# A minibinder against a nuclear transport factor 2 family protein

An arginine on a helix of this nuclear transport factor 2 family protein meets the starting binder in three ways: through packing, backbone hydrogen bonds and a salt bridge. Around it lie charged loops and partly hydrophobic strands. All structures and binding effects here are computed estimates, untested by experiment.

Target sequence: MKKLLTLFLWLVLSAQALPARQVPSEQQAAILAPVNAIFAALETGDATALLRHVYPDGWVTAPGRGADGAVRKQSWAQFAARMKPETAFEERIFDPVVHVDQDVAVVWARFTVVAGGKLVNCGYDHFDLVREQKAWKVMNLTFSSNMKACEAP

Starting minibinder, 85 residues: MSDFDKLVKELMKYFKKIVKEKGKEAGDAIKAALVMVLYRADDKEEWISAFRELKDDDEFLNSMGPEHAKDVAEFFEYVADKLEE

The two are predicted to dock like this:
């Protein structure tokens, strides 16, 4: 009996998974902060607030949303110039995956878009971010769209 | 005032009339449909084309709420007509 208990304790200790590579929660929160600020700006149609958290010459890119299934691409400056409170929408992300090395980060997350109380788009967001002068900003957003077959989370 | 600003101003004028006549739920359906169009197109001709195409797309219209499909279609037709004037 003592040898079986010793073997069980050893198997339990040996069965502890090697920790998956984890971004510390404080660092994850810092990287997600500009992403969440972008969503807040979208919800109010506040272009000035949006532009604080992006590189204006960075890109917003949607494969398959252009003519004949082409890529639709606009700078953050172009996107911001079209923002209005009257056409604001709610974007939310779920279960974000964050990777970071030094001053470079990526965020991969499922999203939903709600407008007029209706779920009008969903897909995945890919953000790439840069830290400069101790602040994270979004350089690019690339996203998929599924406007006809969204599922509520 | 940009072309986009002029479009939004014109849309909001007619939108307020629709909400007064047909209620908030019709207005919500129209707003949802507008958001899908306004961030899709880059110029006036693309906006007109999108409104013309989608006012006849039953799958799109029903996704905005089947009970408001006609309201969305009529709104899109009106705005396309105004933009072509």
């Amino acid at each position: 009996m003592k040898k079986l208990l010793t073997l069980f304790l050893w198997l339990v200790l040996s069965a502890q998974a090697l920790p998956a590579r984890q971004v510390p929660s404080e660092q994850q929160a810092a990287i997600l902060a500009p992403v969440n600020a972008i969503f807040a700006a979208l919800e109010t149609g506040d272009a000035t607030a949006l532009l604080r958290h992006v590189y204006p010459d960075g890109w917003v890119t949607a494969p398959g949303r252009g003519a004949d299934g082409a890529v639709r691409k606009q700078s953050w400056a172009q996107f911001a110039a079209r923002m209005k409170p009257e056409t604001a929408f709610e974007e939310r992300i779920f279960d974000p995956v964050v990777h970071v090395d030094q001053d470079v980060a990526v965020v991969w997350a499922r999203f939903t878009v709600v407008a007029g109380g209706k779920l009008v788009n969903c897909g995945y967001d890919h953000f790439d971010l840069v830290r400069e002068q101790k602040a994270w900003k979004v350089m690019n957003l690339t996203f998929s769209s599924n406007m006809k077959a969204c599922e509520a989370p | 005032m940009s072309d986009f600003d002029k479009l939004v101003k014109e849309l909001m004028k007619y939108f307020k009339k629709i909400v007064k006549e047909k209620g908030k739920e019709a207005g919500d359906a129209i707003k949802a449909a507008l958001v899908m169009v306004l961030y899709r197109a880059d110029d006036k001709e693309e906006w007109i084309s999108a409104f013309r195409e989608l006012k006849d797309d039953d799958e799109f219209l029903n996704s905005m709420g089947p009970e408001h499909a006609k309201d969305v279609a009529e709104f899109f037709e009106y705005v396309a007509d105004k933009l072509e004037e």

Each mutant makes one swap in the incumbent, meaning the best design so far.

## Helices 1 and 2

The first mutant has glutamine in place of Phe4, a helix 1 residue that rests against the target's Arg82 and Lys84. Relative to the starting design, predicted binding deteriorates sharply. No reliable bound arrangement emerges, perhaps because glutamine cannot cover the aliphatic stems of those side chains as a ring does.

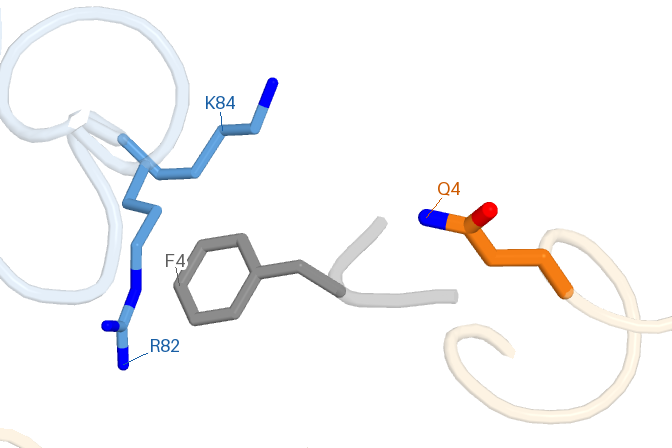
Glutamine (orange) in place of Phe4 (gray), overlaid on the earlier pose, with target Arg82 and Lys84 (blue). In every panel, a dashed line is a polar contact in that particular model; the text counts only contacts that most of the models share.

On helix 2, tyrosine goes in place of Ala32, which touches the target's Lys118. Following this swap, modelled binding is greatly reduced. The binder's placement becomes uncertain, and a plausible cause is too little room for a ring against the target strand.

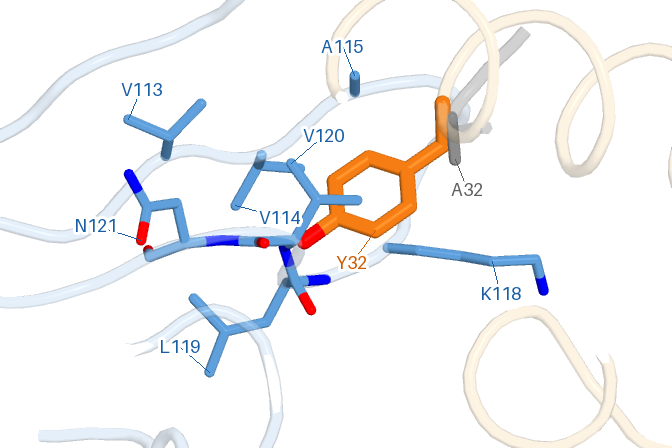
Tyrosine in place of Ala32, overlaid on the earlier pose, with target Ala115, Lys118 and Val120.

Next comes tyrosine in place of Met36, which lies against the target's Val120 and Met147. Once it is introduced, the design is predicted to bind much more tightly and becomes the incumbent. The ring contacts Met147, while binder Tyr39 gains target Val113 and Asn121, and binder Leu38 gains a backbone hydrogen bond to target Arg72. Other contacts go, including binder Glu59's salt bridge to target Lys148, so the benefit may come from helix 2 settling differently.

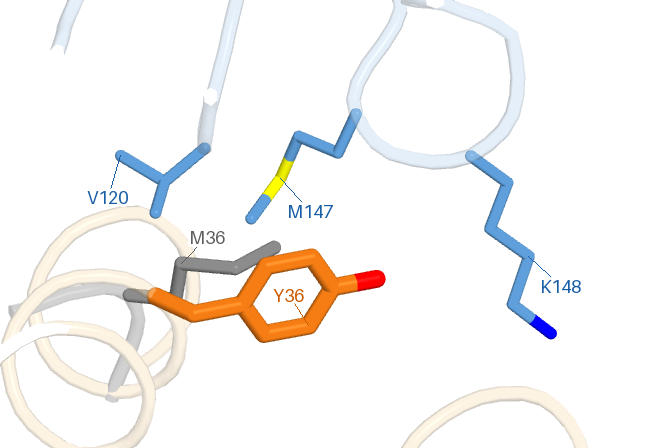
Tyrosine in place of Met36, with target Val120, Met147 and Lys148.

Histidine in place of Asp5 changes a helix 1 residue that forms a salt bridge with the target's Lys84. Versus the incumbent, this mutant is expected to be by far the weaker binder. It has no dependable modelled pose, which suggests that the charge pair helps position the helix.

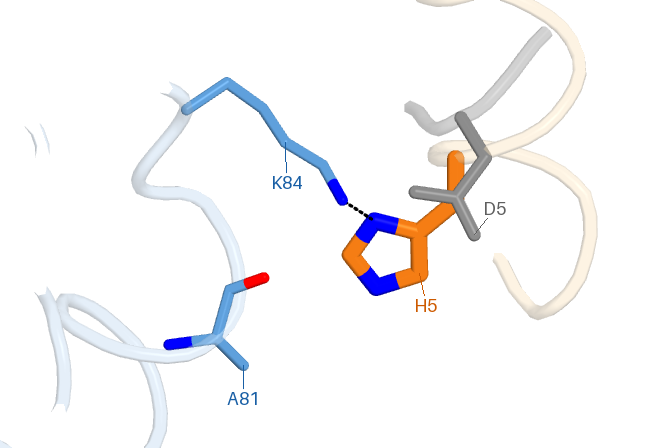
Histidine in place of Asp5, with target Ala81 and Lys84.

Early in helix 2, glycine goes in place of Asp28, which sits against the target's Gly116. The swap is predicted to leave the binder holding on far less tightly. Glycine hardly reaches Gly116, and binder Val8 loses target Glu86, although contacts form elsewhere. Lost packing and a more flexible helix may both contribute.

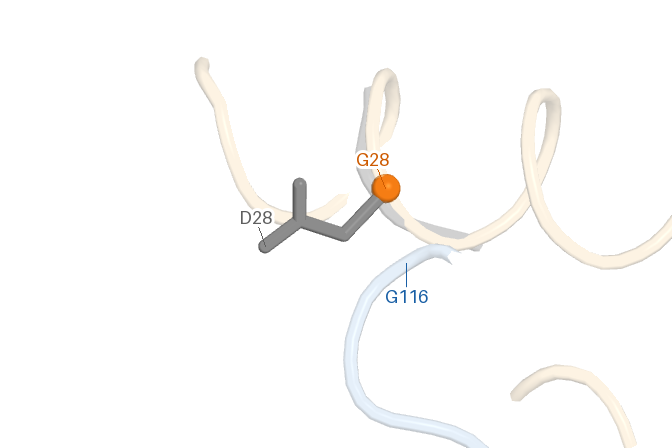
Glycine in place of Asp28, with target Gly116.

Back on helix 1, tyrosine goes in place of Leu11, which only grazes the target's Glu86 and Thr87. Predicted binding improves, and this mutant becomes the incumbent. The longer side chain lies against Glu86, plausibly closing a gap beside that loop. Binder Arg40 also gains hydrogen bonds to target Arg72 and Val120, while binder Leu38 and Tyr39 lose theirs to Arg72 and binder Tyr36 leaves target Met147.

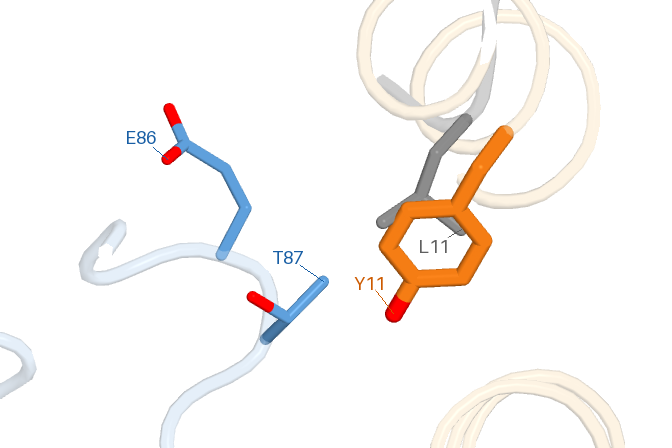
Tyrosine in place of Leu11, with target Glu86 and Thr87.

## Helix 2 and the loop after it

Tyrosine in place of Asp42 alters a loop residue that leans on the target's Arg72. Following the swap, computed binding is essentially unaltered, so the incumbent stays. The ring spreads over target Arg72, Gln74 and Arg82, but binder Arg40 loses hydrogen bonds to target Val120 and Asn121. The gains and losses may cancel.

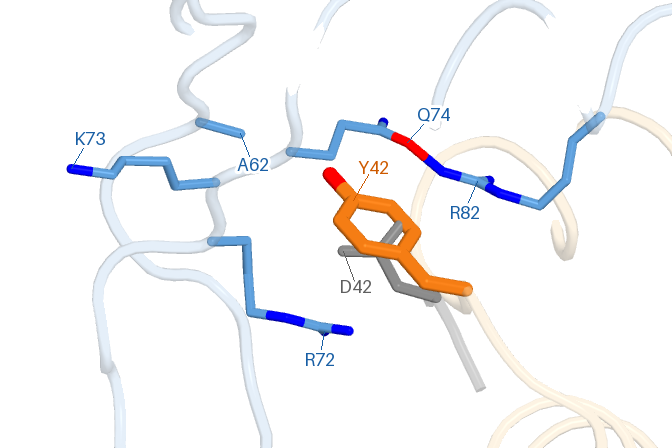
Tyrosine in place of Asp42, with target Arg72, Gln74 and Arg82.

The next mutant has asparagine in place of Tyr39, whose ring contacts the target's Phe89, Val113, Asn121 and Phe143. With this swap, the design becomes a tighter binder in the prediction and takes over as incumbent. Asparagine gives up the hydrophobic contacts but hydrogen bonds to Asn121. Binder Val35, Asp42 and Glu53 also pick up target Val120, Gln74 and Arg65, respectively. A compact polar side chain may let the surrounding surfaces fit more closely.

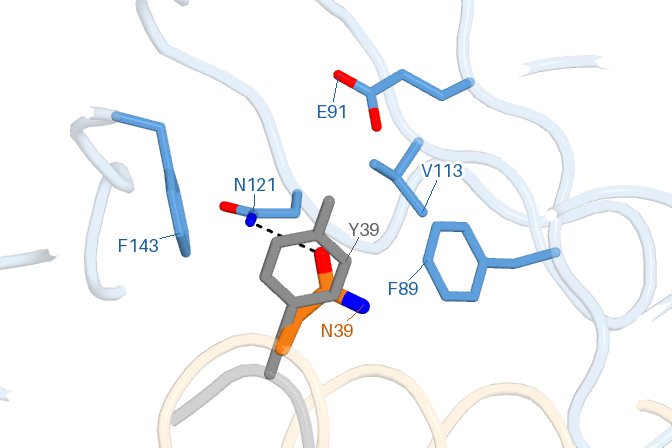
Asparagine in place of Tyr39, with target Phe89, Val113, Asn121 and Phe143.

Threonine goes in place of Leu34, which just brushes the target's Thr87. This mutant is expected to bind about as well as the incumbent and is not kept. Threonine is similarly peripheral, which probably explains the indifference, although binder Lys31 loses its packing against Thr87.

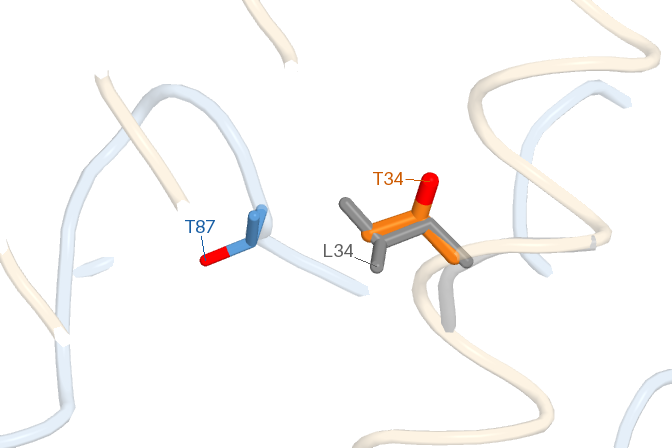
Threonine in place of Leu34, with target Thr87.

Histidine in place of Asp28 revisits the contact with the target's Gly116. As modelled, it leaves the binder holding about as tightly, and aspartate stays. Histidine still rests on Gly116. Taken with the glycine mutant, this suggests that having a side chain here matters more than having a negative charge.

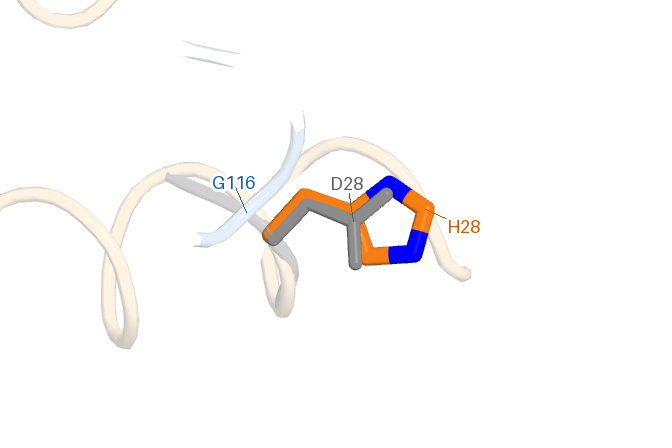
Histidine in place of Asp28, with target Gly116.

Glutamate in place of Arg40 reverses a charge at the end of helix 2. The arginine hydrogen bonds to target Asn121 and the backbones of target Val120 and Asn146, and makes a backbone hydrogen bond with target Arg72. Relative to the incumbent, predicted binding deteriorates. Glutamate forms a salt bridge with target Arg65, but the old network disappears, along with binder Asn39's hold on Asn121. The new charge pair apparently cannot make up for arginine's reach and hydrogen bond donors.

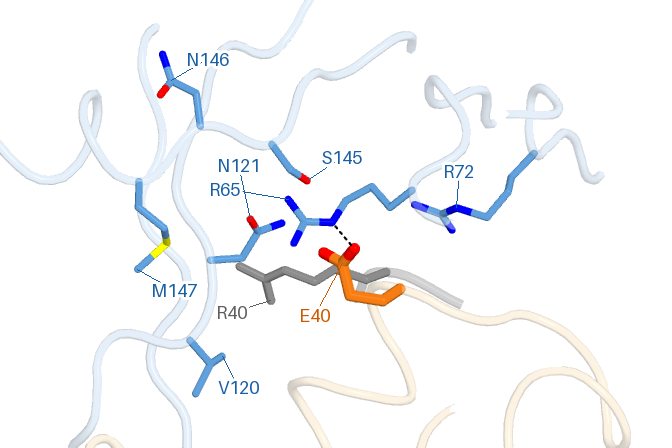
Glutamate in place of Arg40, with target Arg65, Arg72, Val120, Asn121 and Asn146.

Glutamate next goes in place of Asp42, which by now forms salt bridges with the target's Arg72 and Arg82 and a hydrogen bond with its Gln74. Following this swap, predicted binding is about the same, and the incumbent stands. Glutamate still touches Arg72 and bonds to Gln74 but lacks the salt bridges. A new one between binder Glu46 and Arg72 may compensate.

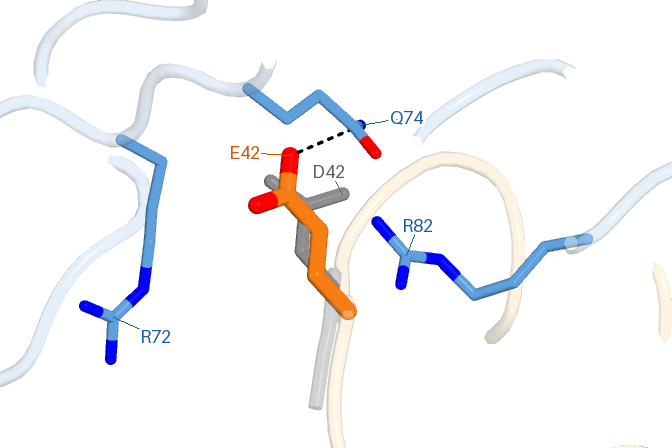
Glutamate in place of Asp42, with target Arg72, Gln74 and Arg82.

Glycine goes in place of Val35, which nestles among the target's Phe89, Ala115 and Val120. Once it is introduced, the design is computed to bind neither more nor less tightly, so valine stays. Glycine makes only faint contact, and binder Lys31 shifts from target Thr87 and Ala88 to Gly116. The contacts do not explain why losing this hydrophobic packing costs so little.

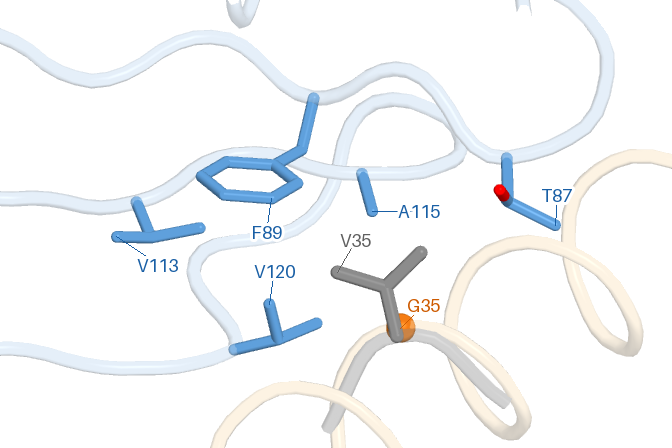
Glycine in place of Val35, with target Phe89, Ala115 and Val120.

## Helix 3 and the face along the target's Lys84 loop

On helix 3, arginine goes in place of Glu53, the salt bridge partner of the target's Arg65. Versus the incumbent, this mutant is predicted to be an equally good binder and is not carried forward. Arginine finds no lasting target contact. The original bridge may be worth little, as is common for exposed charge pairs.

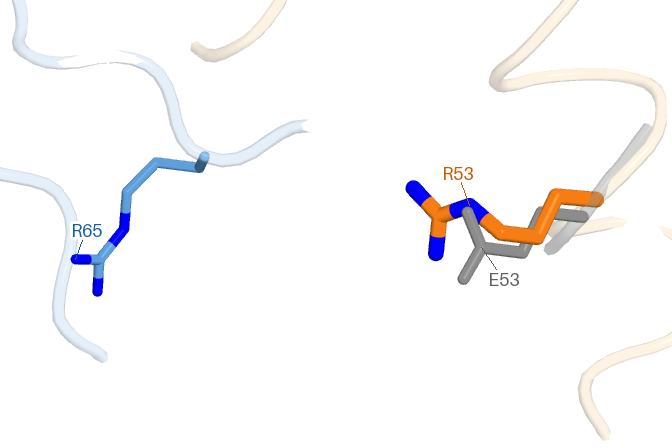
Arginine in place of Glu53, with target Arg65.

Leucine in place of Val8 enlarges a helix 1 residue touching the target's Lys84 and Glu86. The swap is expected to leave binding about as tight, and the incumbent remains. Leucine keeps only Lys84, whose salt bridge with binder Asp5 is lost, while binder Val35 gains target Thr87. That bridge seems dispensable here, so its loss may not fully explain the histidine result at position 5.

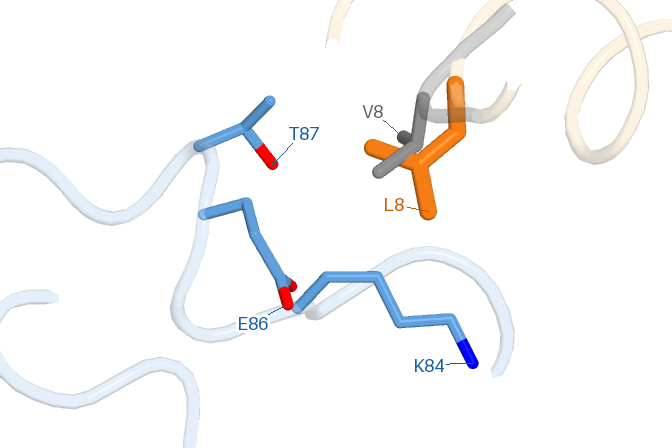
Leucine in place of Val8, with target Lys84, Glu86 and Thr87.

Methionine in place of Leu34 returns to the glancing contact with the target's Thr87. Predicted binding persists essentially unchanged, and leucine stays. Methionine scarcely reaches Thr87 either, consistent with a position at the margin. Binder Tyr11 gains a hydrogen bond to the backbone of target Glu86, while binder Lys31 slips off Thr87.

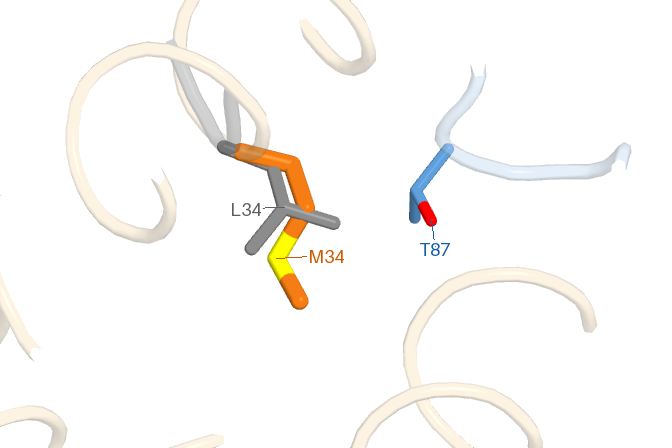
Methionine in place of Leu34, with target Thr87.

## The whole interface

The best design carries tyrosine in place of Leu11, tyrosine in place of Met36 and asparagine in place of Tyr39. It has a confidently modelled interface and is predicted to bind far better than the start.

Final sequence: MSDFDKLVKEYMKYFKKIVKEKGKEAGDAIKAALVYVLNRADDKEEWISAFRELKDDDEFLNSMGPEHAKDVAEFFEYVADKLEE

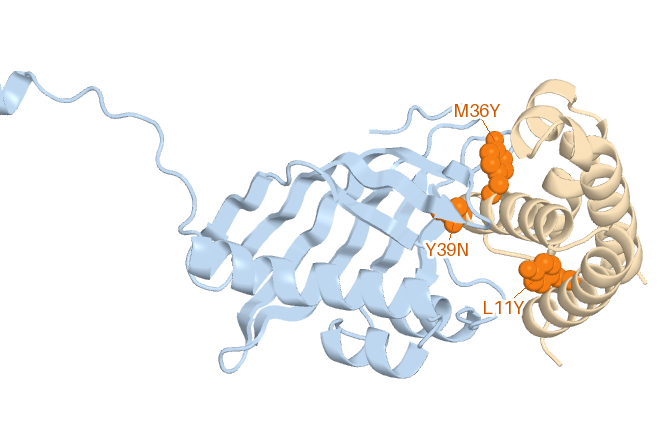
The final complex, with the target pale blue, the binder pale orange and the side chains that differ from the start as orange spheres.

On binder helix 1, the predictions favor aromatic Phe4 and Tyr11 and acidic Asp5, facing the target from Arg82 to Thr87. On helix 2, they favor a side chain at 28 that reaches target Gly116, a small residue at 32, and tyrosine at 36, which ends up against target Val120. That helix does best ending in the hydrogen bonding pair Asn39 and Arg40, both engaging target Asn121.

Binder positions 8, 34, 35, 42 and 53 tolerate the swaps tried, without predicted gain. The predictions argue against glutamine at 4, histidine at 5, glycine at 28, a bulky ring at 32 and charge reversal at 40.